Scientist: The target is a single-stranded DNA-binding protein from Bacteroidales: MFTEQLIGYVGADARANKSGKGFYFHVSSKFKGAGDTEDKTLWVTCFVNFETRIMEYIKKGTQVYVTGDLFIDVFKKEDGSCMPSVSMNVNRVELLGKSEKKEETNA

The starting nanobody, numbered sequentially along its chain, is: ELQLVESGGGLVQAGGSLTVSCAASGFTDFTLLDGWSRQAPGKERELVAAILPPGRKAYADTVKGRFTISRDNAKNTLYLQMNSLKPEDTAMYYCAKTVPENGGSKYYWGQGTQVTVSG

Backbone model:
């Protein structure tokens, strides 16, 4: 079994997939690439193909923990630089921080 | 059923401007990339501008500052505004979309629109 994990911030509210089932959202995470001295932002598009009510809580700025299967396309620009398109078929998504602290004693 | 149709190409003088458009039909779902690639004779199709989730724009250094990619979601149309055109910009311009499918992705592009820059 090969499982990827990501913690990051949602970039826009989750949206239902109209031509297929489920919904999607975008997660940003910061990292340093090999040989780089500056942080870079990785954007991962997360697809959820199962029924769940969590979609309503996945809002812009929410911190999430997601696990699933990654798939990656690499697009080469004509200047020779590369740009990855990184996506995940989500197995599990959890809200972190205020929206999930369980507690979230939501008043 | 999925179709991409580019338009707006033509002949333009060096230093001029041109906007190409890409009408998408059948794409009702999210796309992983909306982009413009170009192909000059004898070269491979190469990406010059893209919009990636959640709306990030990226440009090849060869066109940065001169080209602007934009998208009108209501019209389901992708645009490339090209300014300060050079003879080197002469190419067939293709819009492209990458969509999710079956745990991976699939790449679509149209038939292209020719841009010819005379100098």
């Amino acid at each position: 079994m090969f499982t990827e994990q990501l913690i990051g911030y949602v970039g826009a509210d989750a949206r239902a997939n109209k031509s297929g089932k489920g919904f999607y959202f975008h997660v940003s995470s910061k990292f340093k690439g090999a040989g780089d001295t500056e942080d870079k932002t990785l954007w991962v598009t997360c697809f959820v193909n199962f029924e769940t009510r969590i979609m309503e809580y996945i809002k812009k700025g929410t911190q999430v923990y997601v696990t699933g299967d990654l798939f990656i396309d690499v697009f080469k620009k004509e200047d020779g630089s590369c740009m990855p398109s990184v996506s995940m078929n989500v197995n599990r998504v959890e809200l972190l921080g205020k929206s999930e602290k369980k507690e979230e004693t939501n008043a | 059923e999925l179709q991409l149709v580019e338009s707006g190409g033509g002949l333009v003088q060096a230093g001029g401007s041109l906007t190409v458009s890409c009408a998408a039909s059948g794409f009702t779902d999210f796309t992983l990339l909306d982009g413009w690639s170009r192909q000059a004779p004898g070269k491979e199709r190469e990406l010059v501008a893209a919009i990636l989730p959640p709306g990030r724009k990226a440009y090849a250094d060869t066109v940065k500052g001169r080209f602007t990619i934009s998208r009108d979601n209501a019209k389901n149309t992708l645009y490339l505004q090209m300014n300060s055109l050079k003879p080197e910009d002469t190419a067939m311009y293709y819009c492209a979309k990458t969509v999710p499918e079956n745990g991976g992705s699939k790449y679509y592009w149209g038939q292209g629109t020719q841009v010819t820059v005379s100098g």

Colleague: Every structure and every change in binding here is a computed prediction, not a measurement.

Scientist: What does F30V do? The binder's Phe30, in CDR1, rests against the target's Tyr24, His26, Thr45 and Phe47.

Colleague: Predicted affinity falls sharply, and no reliable binding mode emerges. In this design, the interface may depend on a ring covering those strand residues.

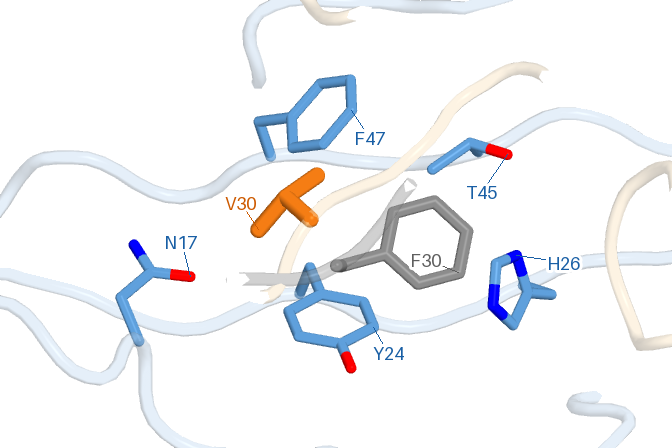
F30V, old side chain gray and new orange, with target Tyr24, His26, Thr45 and Phe47 in blue. The close-ups each come from a single predicted structure, whose polar contacts are dashed; the text goes by what most predictions agree on, which may be fewer bonds.

Scientist: What about P54L with G104R? Pro54 in CDR2 contacts target His26 and Trp43, while Gly104 in CDR3 grazes Phe71 and Asn89.

Colleague: The pair is predicted to diminish binding greatly. The nanobody's placement becomes uncertain, so contacts cannot explain why.

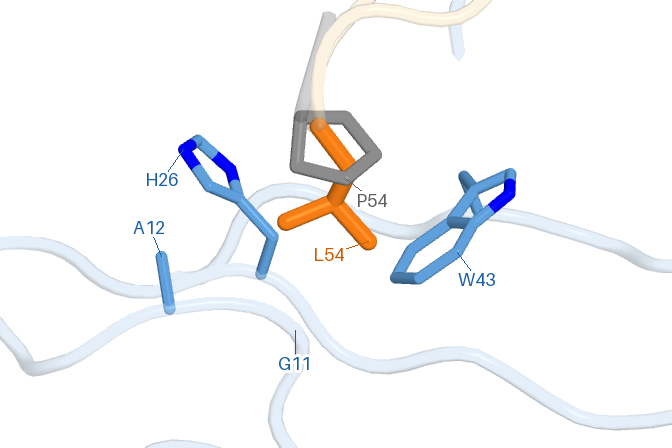
P54L overlaid on the earlier pose, near target Gly11, His26 and Trp43.

Scientist: In CDR1, Asp29 touches target Asn17 and hydrogen-bonds to Ser19, including its backbone. How does D29A fare?

Colleague: It brings a large predicted loss, with no dependable pose. Alanine's side chain cannot accept hydrogen bonds, which probably accounts for it.

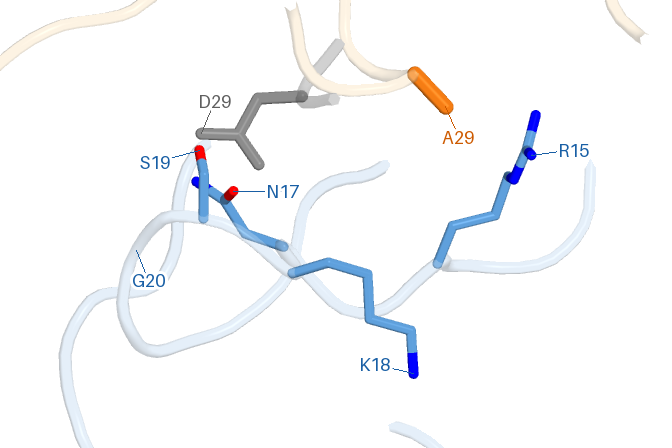
D29A overlaid on the earlier pose, near target Asn17, Lys18 and Ser19.

Scientist: And L32I with G103D? Leu32 in CDR1 lies against target Thr45 and Phe47, and Gly103 in CDR3 skims Phe71 and Asn89.

Colleague: Predicted affinity falls steeply, leaving the complex poorly defined. Isoleucine's branch near the backbone may fit badly, or the loop may need glycine's flexibility.

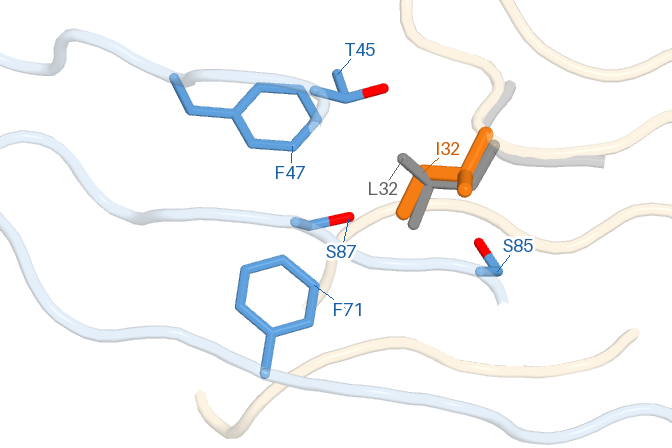
L32I overlaid on the earlier pose, near target Thr45, Phe47 and Phe71.

Scientist: Leu33 in CDR1 and Tyr107 in CDR3 both meet target Phe75. What happens with L33Y and Y107L?

Colleague: There is a large predicted loss and no convincing pose. Exchanging the aromatic and aliphatic side chains may spoil the fit around that ring.

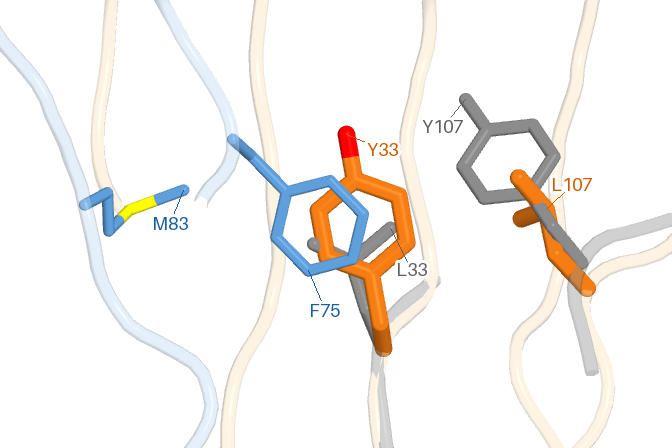
L33Y and Y107L overlaid on the earlier pose, near target Phe75 and Met83.

Scientist: Suppose F30Y accompanies G104Y, changing the ring over the target's Tyr24 patch and the glycine near its Phe71 and Asn89.

Colleague: Predicted affinity holds about level, so the start remains the working design. Tyr30 keeps only target Phe47, Tyr104 brushes Phe71, and the binder's Pro100 gains contact with Phe71. Losses and gains may cancel.

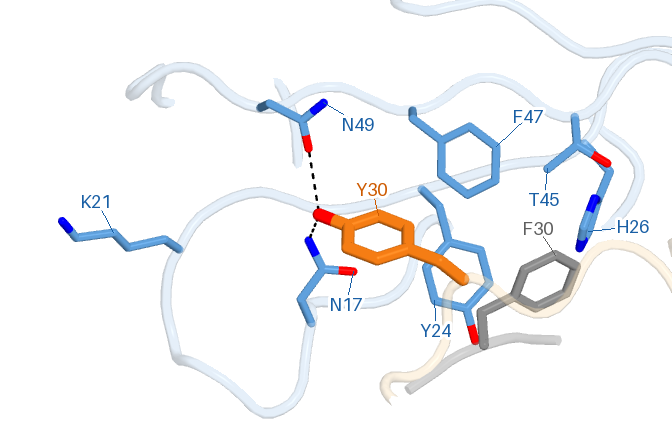
F30Y with target Tyr24, His26, Thr45 and Phe47.

Scientist: The binder's Phe30 and Leu32 share target Thr45 and Phe47. What if they trade places, as F30L and L32F?

Colleague: That is predicted to diminish binding severely, and the pose is unreliable. Composition is unchanged, so the placement of each hydrophobic shape seems to matter.

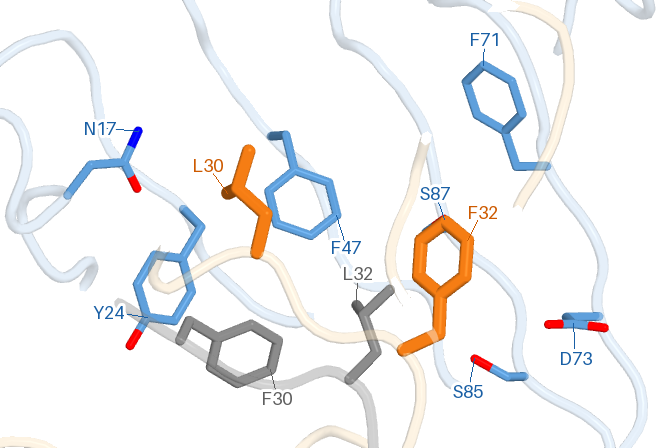
F30L and L32F with target Tyr24, Phe47, Phe71 and Ser85.

Scientist: How about L33D with P53Q? Leu33 touches target Phe75, and Pro53 in CDR2 touches His26.

Colleague: Predicted affinity falls a long way, with no settled pose. A carboxylate is a poor partner for a phenyl face, though losing proline may contribute too.

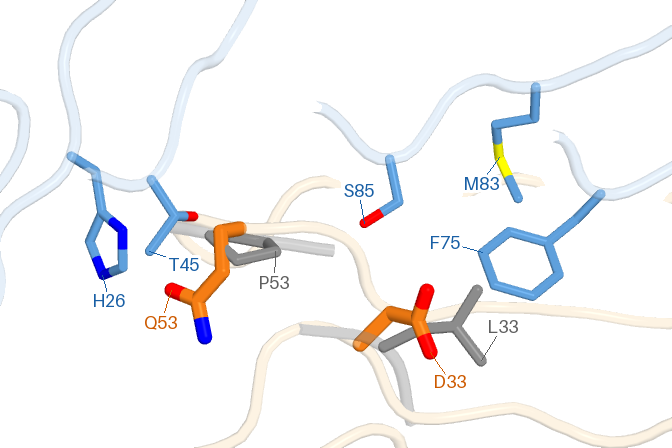
L33D and P53Q overlaid on the earlier pose, near target His26, Phe75 and Met83.

Scientist: Another candidate pairs A58S with S105D. Ala58 in CDR2 just reaches target Met83; Ser105 in CDR3 contacts Phe71 and hydrogen-bonds to Asp73.

Colleague: The predicted loss is large, and the binding mode unclear. The new aspartate would plausibly repel target Asp73, but neither mutation is tested alone.

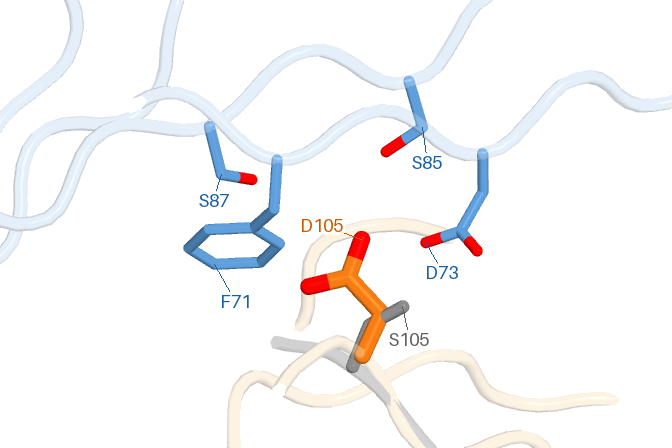
S105D overlaid on the earlier pose, near target Phe71 and Asp73.

Scientist: And T98I with Y107F? Both original CDR3 residues lean on target Phe75.

Colleague: Predicted affinity falls heavily, with no trustworthy pose to inspect. Each mutation removes a hydroxyl, which might matter to the loop's shape or polar contacts.

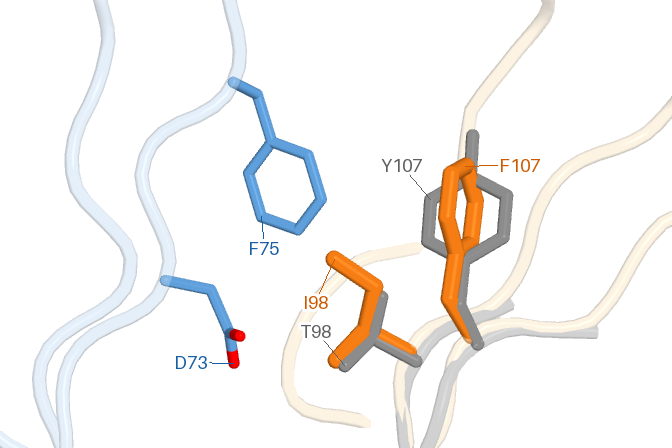
T98I and Y107F overlaid on the earlier pose, near target Asp73 and Phe75.

Scientist: Pro100 in CDR3 contacts target Phe47. What does P100Y do?

Colleague: It gives a large predicted gain and becomes the working design. Tyr100 packs against target Phe47, Phe71 and Asn89 and hydrogen-bonds to Asn49 and Asn89. The binder's Tyr107 also gains a hydrogen bond to target Asp73. Tyrosine probably suits this site by offering a ring to the phenylalanines and a polar group to the asparagines.

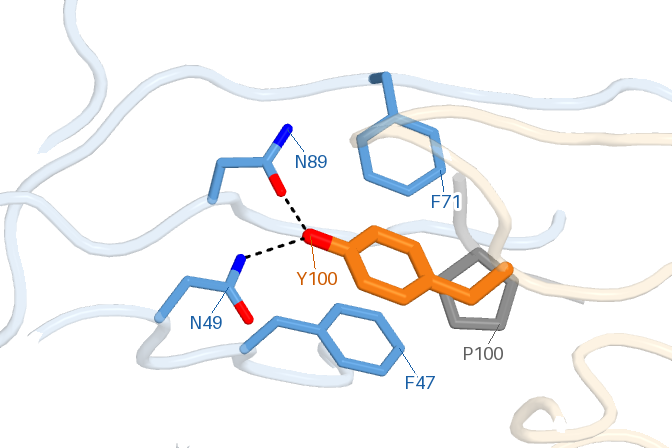
P100Y with target Phe47, Asn49, Phe71 and Asn89.

Scientist: On that background, what about P54L, Y59G and G104R? Pro54 meets target His26 and Trp43, Tyr59 in CDR2 makes a backbone hydrogen bond to Lys77, and Gly104 grazes Phe71.

Colleague: Predicted affinity rises, and all three are carried forward. Leu54 keeps both partners and adds target Gly11, Gly59 retains the backbone bond, and Arg104 still only grazes Phe71. In the binder's framework, Glu46 gains a salt bridge to target Lys76 and escapes Glu78's like charge, while Leu47 gains a backbone bond with Lys76 and contact with Met83. Binder Leu52 and Thr98 lose target Ser85 and Phe75, respectively. Since P54L with G104R gives a predicted loss in the starting design, their effect seems to depend on Tyr100, Gly59 or both.

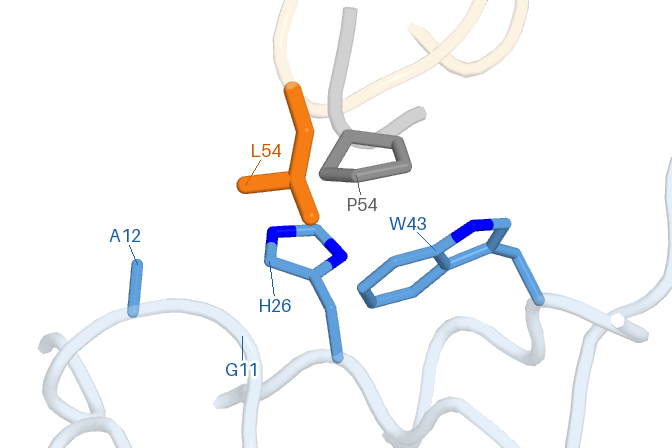
P54L with target Gly11, Ala12, His26 and Trp43.

Scientist: What of F30V with Y107T? Phe30 still covers target Tyr24, His26, Thr45 and Phe47, and Tyr107 rests on Phe75.

Colleague: Together they are predicted to boost binding, and both join the working design. Val30 keeps target Tyr24 and Phe47, while Thr107 scarcely reaches Phe75. These reduced contacts don't explain the gain. Perhaps Tyr100 now anchors the region well enough to make the ring at position 30 dispensable.

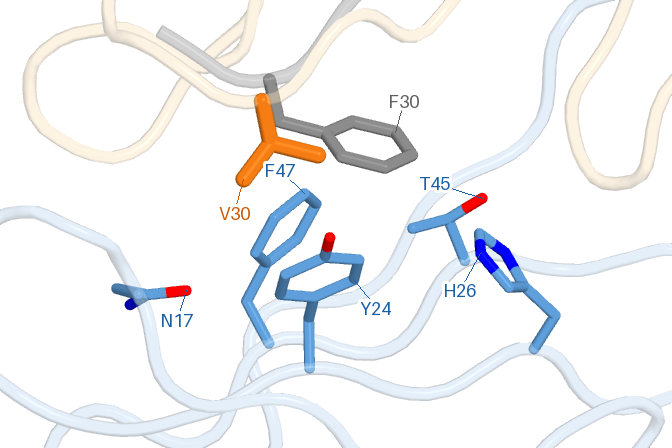
F30V with target Tyr24, His26, Thr45 and Phe47.

Scientist: Asn102 in CDR3 has no lasting target contact. How does N102G compare?

Colleague: Predicted affinity is essentially unchanged, and the working design keeps asparagine. Glycine makes no steady contact either, presumably why the change matters little.

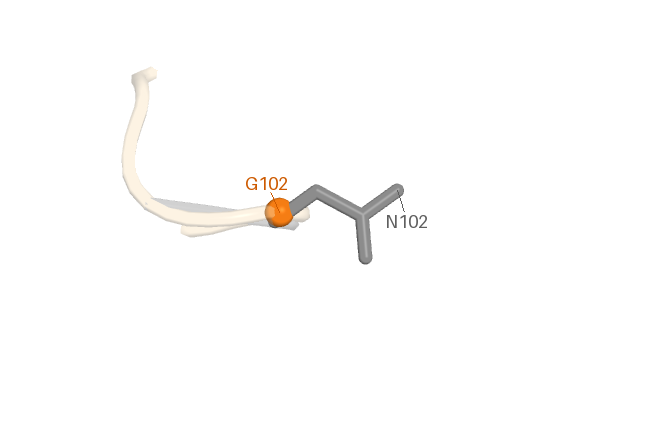
N102G, with no target residue close enough to draw.

Scientist: Consider P53I, K57T and G59Y, all in CDR2. Pro53 touches target His26, Lys57 has no regular partner, and Gly59 bonds through its backbone to target Lys77.

Colleague: That candidate shows a predicted loss. Ile53 adds target Trp43 and Thr57 stays unengaged, but Tyr59 lacks the backbone bond, only brushing Lys77 and Asp79. Binder Thr98 regains target Phe75, while Thr62 loses Asp79. Losing that bond or proline's rigidity may outweigh the extra packing.

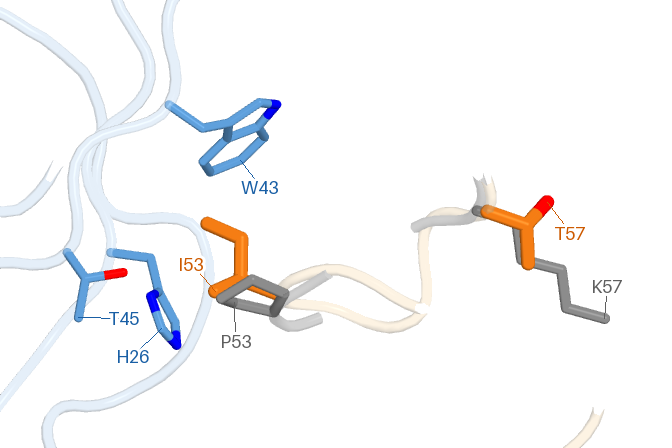
P53I and K57T with target His26, Trp43 and Thr45.

Scientist: What about P53N alone, at that same contact with target His26?

Colleague: Predicted affinity falls, although Asn53 keeps His26 and adds a hydrogen bond to target Thr45. This suggests proline's value lies in shaping CDR2.

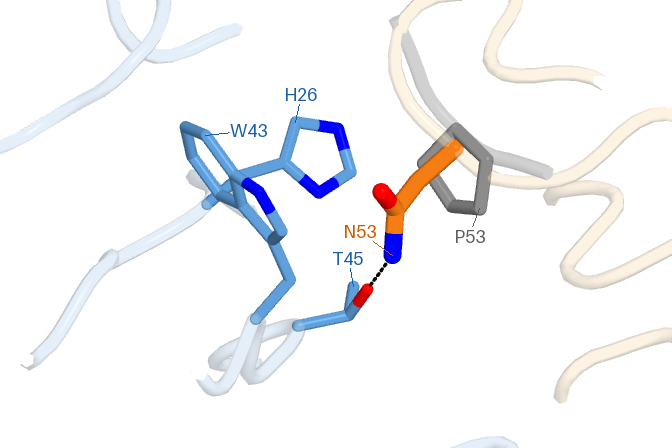
P53N with target His26, Trp43 and Thr45.

Scientist: And P53Y with G59Q, replacing the proline on target His26 and the glycine bonded to Lys77?

Colleague: They are predicted to diminish binding. Tyr53 reaches target His26 and Trp43, Gln59 keeps the backbone bond, and Thr98 regains Phe75. However, binder Leu32 loses target Thr45, and Glu46 and Leu47 lose their bonds to Lys76. The bulkier residues may shift how the nanobody sits.

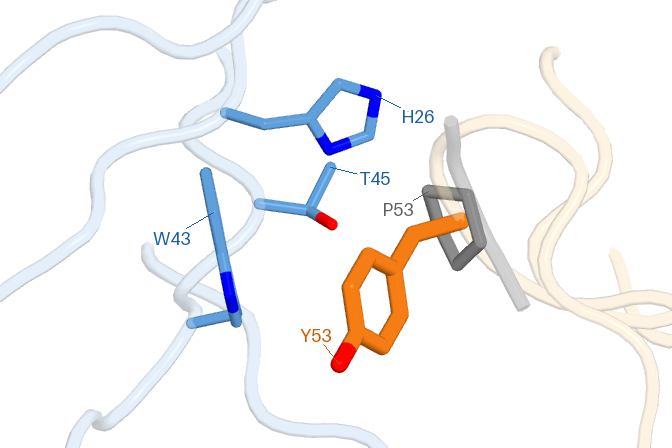
P53Y with target His26, Trp43 and Thr45.

Scientist: Tyr100 contacts target Phe47, Phe71 and Asn89 and hydrogen-bonds to Asn49 and Asn89. What follows from Y100M?

Colleague: A large predicted loss. Met100 retains only target Phe47. Binder Ser105 loses its packing against target Phe71, although Arg104 picks up Phe71 and Leu32 reaches Ser87. A flexible hydrophobic chain apparently cannot replace tyrosine's ring and hydroxyl.

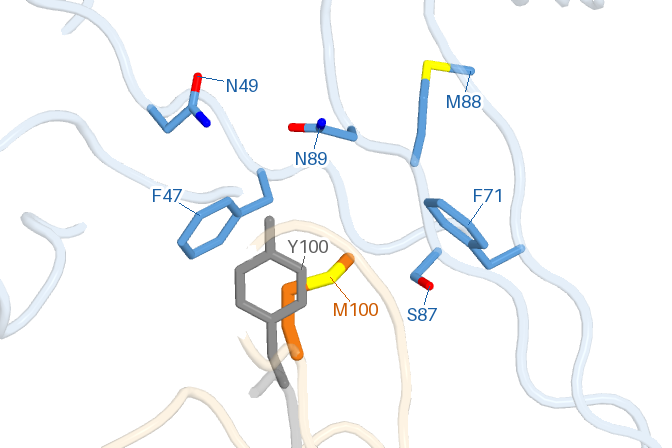
Y100M with target Phe47, Asn49, Phe71 and Asn89.

Scientist: Leu32 sits against target Thr45 and Phe47. How does L32Y fare?

Colleague: Predicted affinity falls sharply. Tyr32 meets target Phe75 and Ser85 instead. Binder Thr98 gains target Phe75, and Tyr100 gains Thr45 and a hydrogen bond to Ser85. Yet the framework loses both bonds to target Lys76 and Leu47's contact with Met83. The ring is probably too large for leucine's site and rearranges the interface.

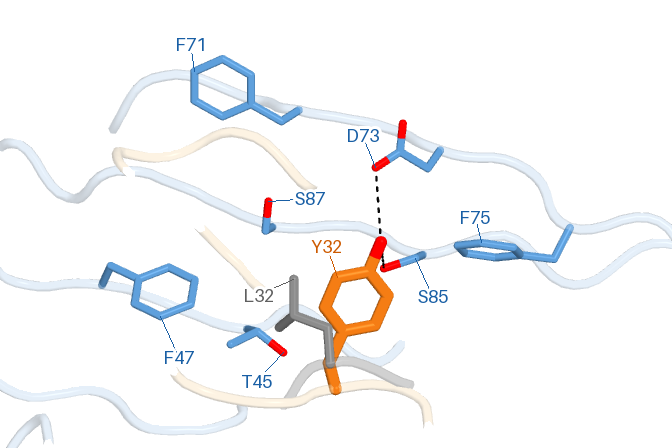
L32Y with target Thr45, Phe47, Phe75 and Ser85.

Scientist: Which candidate ranks highest overall?

Colleague: The one carrying F30V, P54L, Y59G, P100Y, G104R and Y107T, with a large predicted gain over the start and a confidently modelled interface: ELQLVESGGGLVQAGGSLTVSCAASGFTDVTLLDGWSRQAPGKERELVAAILPLGRKAGADTVKGRFTISRDNAKNTLYLQMNSLKPEDTAMYYCAKTVYENGRSKTYWGQGTQVTVSG

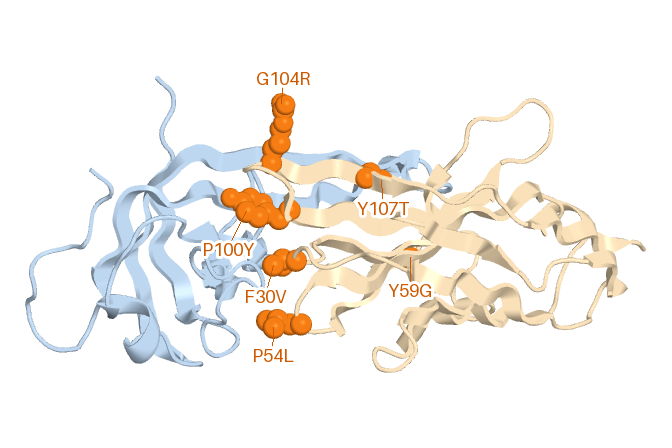
The final complex, target pale blue and binder pale orange, with side chains that differ from the start as orange spheres.

Scientist: So what does this target want from a binder?

Colleague: The predictions most clearly favor tyrosine at binder position 100, joining aromatic packing on target Phe47 and Phe71 with hydrogen bonds to Asn49 and Asn89. They also favor leucine at 32 against target Thr45 and Phe47, and proline at 53 against His26. Position 30 accepts valine in the later background, though not at the start, where Asp29 also matters.

With less certainty, because the mutations come in combinations, they favor leucine at 33 against target Phe75, leucine at 54 against Trp43, glycine at 59 beside Lys77, and serine at 105 as a small hydrogen-bond donor to Asp73. The modelled framework holds the target too: Arg38 and Glu46 form salt bridges with target Glu78 and Lys76, respectively, and Leu47 pairs with the backbone of both.

The predictions argue against aromatic bulk at 32, replacing Pro53 or Tyr100, and probably acidic residues at 33 or 105. They also caution against judging a mutation by its added contacts alone, since loop shape and the rest of the design appear to decide whether those contacts help.